The binder covers a patch of loops, edged by helices, on a glycoside hydrolase family 19 catalytic domain-containing protein. The patch mixes exposed hydrophobic and aromatic side chains with arginines and stretches of accessible backbone. Every structure here is modelled, and every gain or loss in binding is a computed estimate rather than a measurement.

Target sequence: MSPDTLASALQIPLARASLWADPLSAAMALCAIDSPARQAAFLAQCGHECMRFQFLRELWGPTAEQKLYEPFTPKSKALGNTTVGDGFRYRGGGLIQITGRYNYRTMGQKIGVDLEGEPDLISHPDTASLASAQFWADRNFNAYADAGAFLTLSRAINIGNPNSDLTPNGMDDREQLWTSCKAALGVTG

The starting design is a 67-residue minibinder: QIKVEEILKLVGKYEVTVTPLPDGDLYKFVNKDDPSDIVYIYNYRDPDTGEYYMKKITEEEAKRLLR

Predicted complex (target, then binder):
Amino acid sequence: MSPDTLASALQIPLARASLWADPLSAAMALCAIDSPARQAAFLAQCGHECMRFQFLRELWGPTAEQKLYEPFTPKSKALGNTTVGDGFRYRGGGLIQITGRYNYRTMGQKIGVDLEGEPDLISHPDTASLASAQFWADRNFNAYADAGAFLTLSRAINIGNPNSDLTPNGMDDREQLWTSCKAALGVTG
Amino acid sequence: QIKVEEILKLVGKYEVTVTPLPDGDLYKFVNKDDPSDIVYIYNYRDPDTGEYYMKKITEEEAKRLLR
Repeated sequence: MSPDTLASALQIPLARASLWADPLSAAMALCAIDSPARQAAFLAQCGHECMRFQFLRELWGPTAEQKLYEPFTPKSKALGNTTVGDGFRYRGGGLIQITGRYNYRTMGQKIGVDLEGEPDLISHPDTASLASAQFWADRNFNAYADAGAFLTLSRAINIGNPNSDLTPNGMDDREQLWTSCKAALGVTG
Repeated sequence: QIKVEEILKLVGKYEVTVTPLPDGDLYKFVNKDDPSDIVYIYNYRDPDTGEYYMKKITEEEAKRLLR
């Protein structure tokens, strides 16, 4: 996929697309995101989640919810955060906001990058692209893309439940990006 | 200290570049309609005190962080 195609698909400057086109293309190929329909859905969701590659790490207050990332709360235990400072160190990262020491470690093991020891790597285009494609593959989101089930996919990503009857946050933006990505990649329908 | 929601208000009008640093992230916001309107924000944890900051900083301070 060329930088020009990515820039058109996600409605971003060519200079920004040039940083991400090769990393995203390599990650999609490795994770079987290899049809125009699969790629259009993947790119639209990634573009939405990180504000088109502008925010790759969770902005840290901490807010009241972010304070729960620190030991010892039910949330910190679920995240695998065991040491004071782990909340910030393993805050949301990458295109799909991987959060918590456990998730950084396990994603790092899957993609061959020491994300637990070096969590800032999640912001690098190669690592961010591969982690998001692996996240997609782990959940078999290709099946939703193949079916054109973009609302169901959006519910899985935003709400964590594909069977929810709730409207995902930012659904208007996700749909307009999906339309733009489909047009740029030649997807009919 | 700047709040997260105040940062998010800039996104529609400004182009954002993020530079990861050892203790946090440096954000450069450039107004899409006025390239001389630039805001630098540093979101970090002080390694000596453990305190968290979300600060508007000067261009000079940003340059020192990027050395």

The target's central loop runs through M51, Q54, F55, L56, R57, L59 and W60, with R16, F88 and R91 around it. The binder meets this surface with its first helix and four strands. Each step mutates the best design so far and is compared with it.

## Step 1: V11F

V11F makes predicted binding stronger and is carried forward. In the binder's first helix, valine rests against target M51 and F55, and the larger phenylalanine also reaches Q54. Binder V4 gains contact with target W60, while binder V16, Y27 and F29 lose touch with F55. The ring may cover this largely hydrophobic spot better, at the price of unsettling its neighbors.

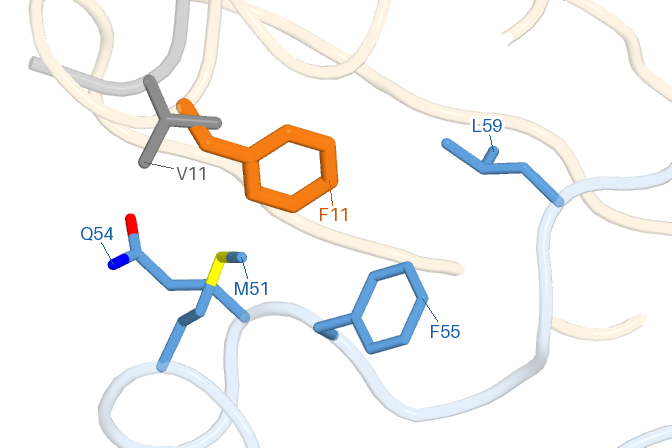
V11F beside target M51, Q54, F55 and L59, with the old side chain gray, the new one orange and target residues blue. Here and below, any dashes link polar atoms that lie close in one sampled model; only those that persist from model to model count as bonds in the text.

## Step 2: I7M, E15Y, Y52L

Together, I7M, E15Y and Y52L are computed to be highly unfavorable and are dropped. The variant has no reliable placement on the target. Beforehand, binder I7 touches target L59, E15 forms a salt bridge with R16, and Y52 lies against W60, P62 and F88. Losing the charge or the aromatic ring could matter, but the effects cannot be separated.

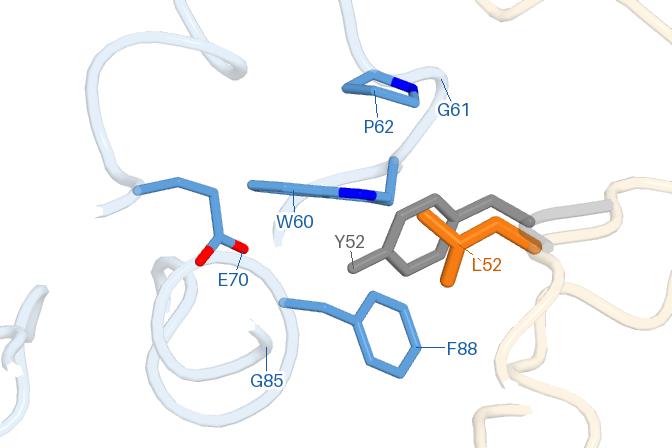
Y52L near target W60, P62 and F88.

## Step 3: V18E

Predicted binding is weaker with V18E, so valine stays. In the binder's first strand, valine touches target L56. Glutamate keeps that contact and adds hydrogen bonds to the backbone of L56 and R57, while binder V4 loses W60. The new bonds may not repay the cost of drawing a charge out of water in this setting.

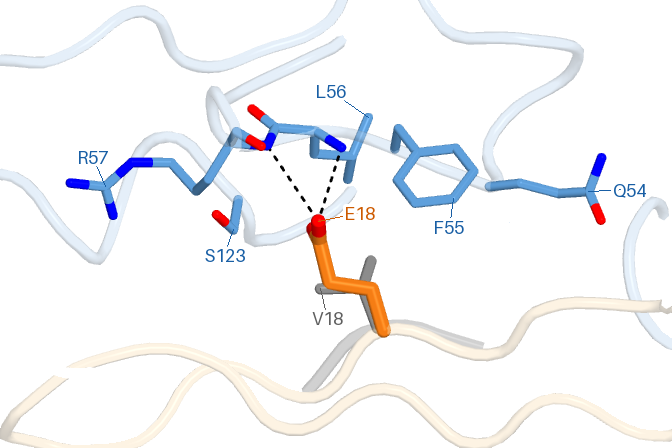
V18E alongside target F55, L56 and R57.

## Step 4: E15S, L21I, D23E

The combination of E15S, L21I and D23E gives much weaker predicted binding and is discarded. No dependable bound structure emerges. The binder's loop residues L21 and D23 only graze target D120 and F88, respectively, whereas E15 pairs with R16. Short, neutral serine cannot make that salt bridge, a plausible but untested cause.

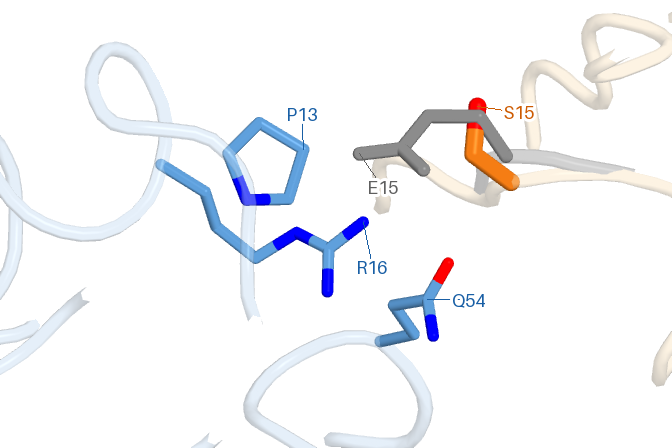
E15S near target P13, R16 and Q54, with the variant laid onto the earlier design's pose.

## Step 5: Y44M

Y44M is computed to be very unfavorable and is not kept. The tyrosine, in the binder's third strand, only brushes target F88, yet with methionine the binder's position becomes uncertain. So slight a contact does not explain the result; the ring may instead support the binder's own structure.

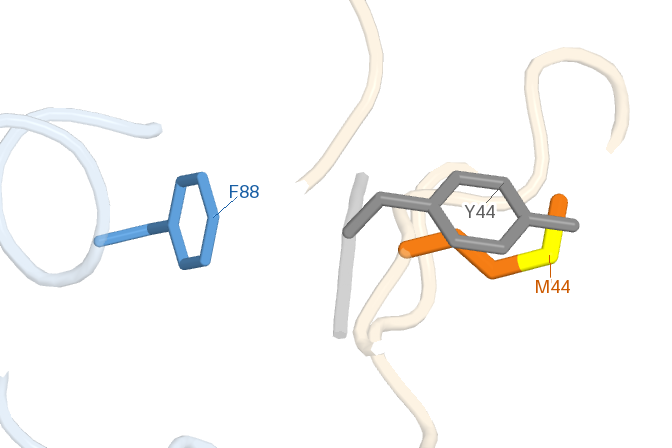
Y44M next to target F88.

## Step 6: F11Q

With F11Q, predicted binding is far weaker, and phenylalanine remains. Its ring contacts target M51, Q54 and F55, while the glutamine variant cannot be placed with confidence. A polar amide is probably a poor partner for the nonpolar faces of methionine and phenylalanine.

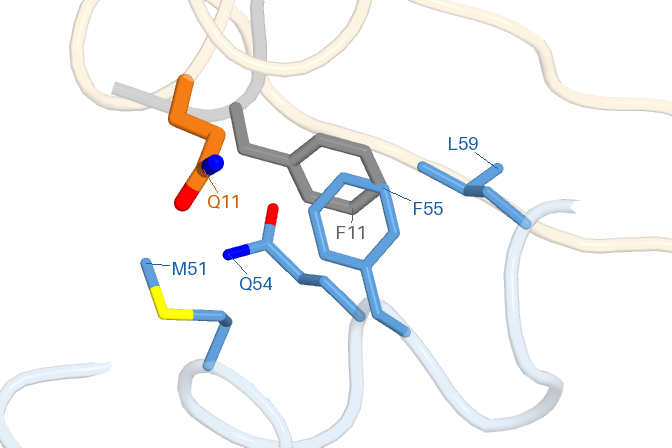
F11Q facing target M51, Q54 and F55.

## Step 7: D25N

D25N leaves predicted binding much weaker and is set aside. In the binder's second strand, aspartate leans on target R57 and forms a salt bridge with R91. Asparagine preserves the R57 contact but offers R91 only a neutral hydrogen bond. Losing a negative charge beside these arginines likely explains the cost in this design.

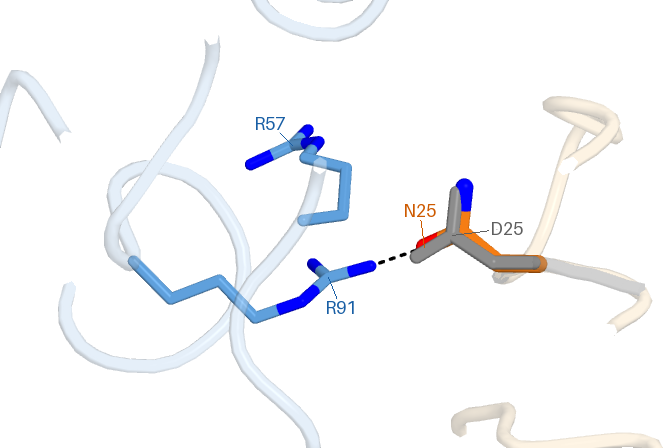
D25N beside target R57 and R91.

## Step 8: V4I, V18E, D25N

Combining V4I, V18E and D25N is computed to be favorable, and all three carry forward. Binder I4 keeps the valine's contacts with target L59 and W60 but not T63. E18 hydrogen bonds to the backbone of L56 and R57 and touches F55 as well as L56, while N25 again trades the R91 salt bridge for a hydrogen bond. Binder V16, Y27 and F29 regain F55, and L8 loses L59.

V18E and D25N are each unfavorable alone, so their effects depend on context. Together they move a negative charge without changing the net charge, and the restored packing around F55 may help. V4I is not tested alone, and no single mutation can take the credit.

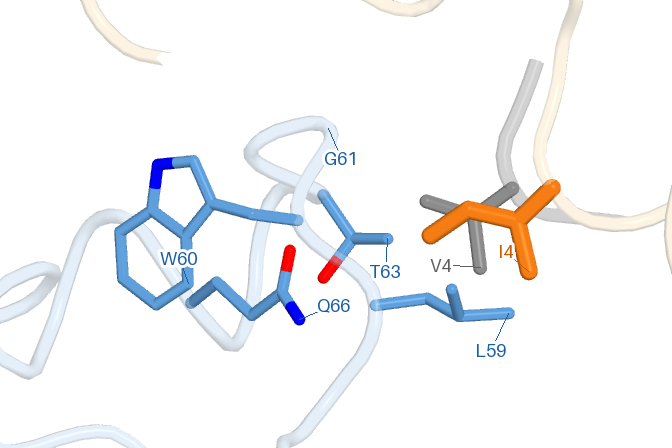
V4I near target L59, W60 and T63.

## Step 9: E18I

Predicted binding becomes far weaker with E18I, so glutamate stays. Isoleucine still touches target L56, but its hydrocarbon side chain cannot hydrogen bond, and the bonds to the L56 and R57 backbone disappear. Contact with F55 is lost both here and at binder V16, Y27 and F29. In this background, glutamate seems to help seat the binder against the loop.

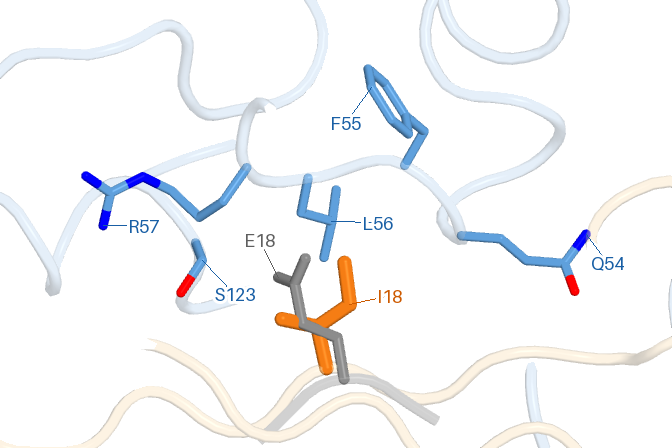
E18I alongside target F55, L56 and R57.

## Step 10: F11V

F11V yields stronger predicted binding and joins the best design so far, reversing step 1. Phenylalanine by now contacts target M51 and F55 but no longer Q54. Valine covers the same residues, and binder I7 gains F55. After the mutations of step 8, the smaller side chain may let the helix settle more comfortably.

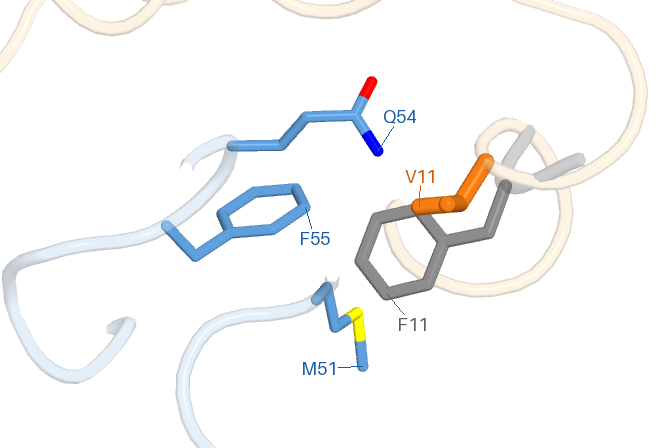
F11V facing target M51, Q54 and F55.

## Step 11: E15T, D23N, N43V

As a set, E15T, D23N and N43V are computed to be strongly unfavorable and are dropped. The modelled complex is too uncertain to show new contacts. Threonine lacks the charge that pairs binder E15 with target R16. Valine lacks the amide of binder N43, which lies against W60 and hydrogen bonds to its backbone. D23 has only a marginal contact with F88, though any of the three could contribute.

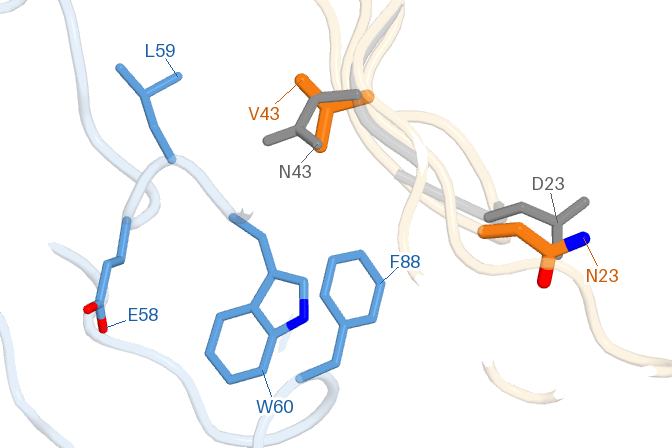
N43V and D23N near target L59, W60 and F88, with the variant laid onto the earlier design's pose.

## Step 12: V11L, E15Q, N43V

V11L, E15Q and N43V give far weaker predicted binding, and none is kept. Again the binder has no trustworthy position. Leucine remains hydrophobic but presents a different shape to target M51 and F55. As in step 11, the groups that pair with R16 and the W60 backbone are altered together, so their separate importance stays unresolved.

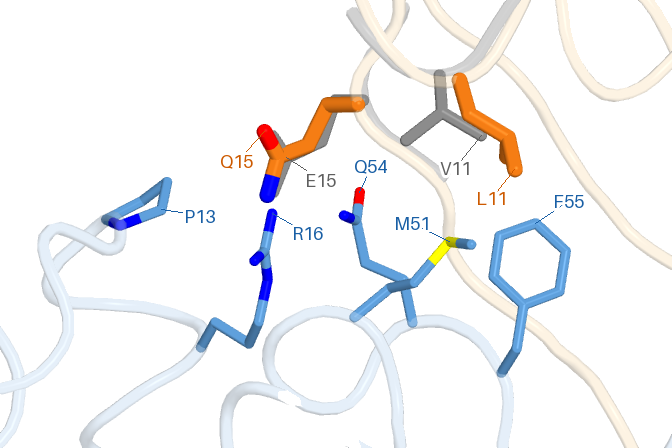
V11L and E15Q near target R16, M51 and F55, with the variant laid onto the earlier design's pose.

## Step 13: E18Q

E18Q is computed to be unfavorable, leaving glutamate in place. Glutamine retains the contacts with target F55 and L56, but its backbone hydrogen bonds go to Q54 and L56 instead of L56 and R57. Since the side chains are similar in size, the loss probably reflects the missing charge or the bond to R57.

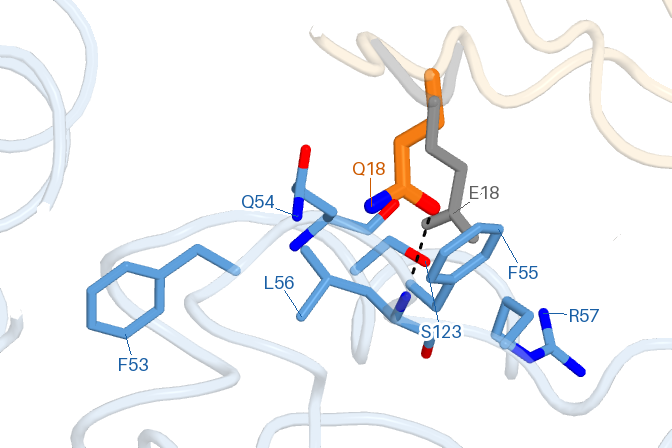
E18Q alongside target Q54, F55, L56 and R57.

## Step 14: P22R, Y27W, N43L

Predicted binding is much weaker with P22R, Y27W and N43L, which are discarded. No convincing bound arrangement is found. Binder P22 has no persistent target contact, although it may stiffen its loop. Y27 sits against target F55 and L59, where tryptophan could be too bulky, and leucine cannot reproduce N43's side-chain hydrogen bonding at W60. The causes remain entangled.

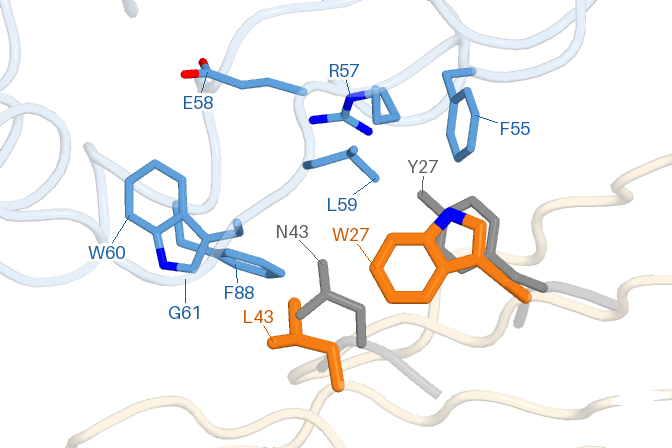
N43L and Y27W near target F55, L59 and W60.

## Step 15: E18T

E18T makes predicted binding weaker and is not adopted. Threonine touches target L56 and hydrogen bonds to the backbone of Q54 and L56, but gives up F55 and the bond to R57. Binder P20 gains contact with target D120 and S123, and Y27 bonds to the R57 backbone, apparently without compensating. Both neutral polar replacements cost less than isoleucine, suggesting that hydrogen bonding matters here in this background.

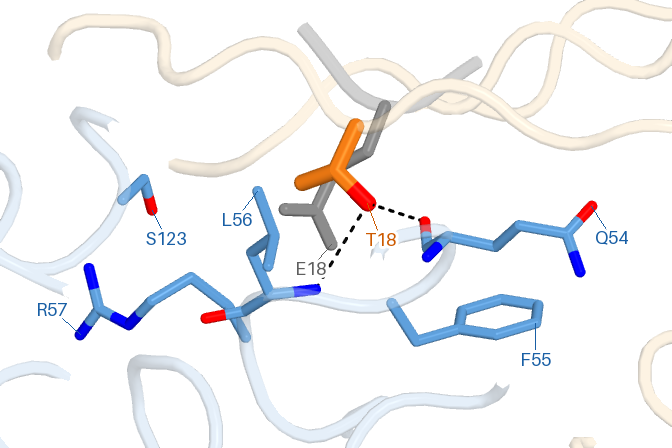
E18T alongside target Q54, L56 and R57.

## What the target wants

The best design overall comes from step 10 and differs from the start by V4I, V18E and D25N. Its predicted binding is far stronger than the starting design's, and its interface is modelled with confidence.

Final sequence: QIKIEEILKLVGKYEVTETPLPDGNLYKFVNKDDPSDIVYIYNYRDPDTGEYYMKKITEEEAKRLLR

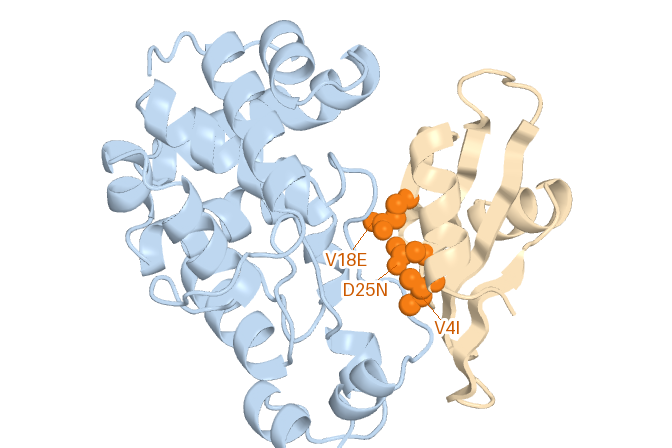
The whole final complex, with the target pale blue, the binder pale orange and side chains that differ from the start as orange spheres.

The predictions favor hydrophobic cover over target M51, F55, L59 and W60, supplied by binder I4, I7, L8, V11, V16, Y27, F29 and M54. Binder Y52 and R45 extend the interface to target F88. Position 11 does best with a nonpolar side chain sized to its surroundings, valine in the final design, and fares badly with glutamine.

Among polar contacts, the predictions favor glutamate at binder position 18, bonded to the target's L56 and R57 backbone, and asparagine at 25, facing R91. Both are favorable only as part of the set with I4. Binder E15 against target R16 and N43 against the W60 backbone look worth preserving, although they are only ever changed alongside other residues.

The predictions argue against removing the charge at 25 on its own, replacing E18 with a neutral residue (especially isoleucine), and swapping Y44 for methionine, despite how little that tyrosine touches the target.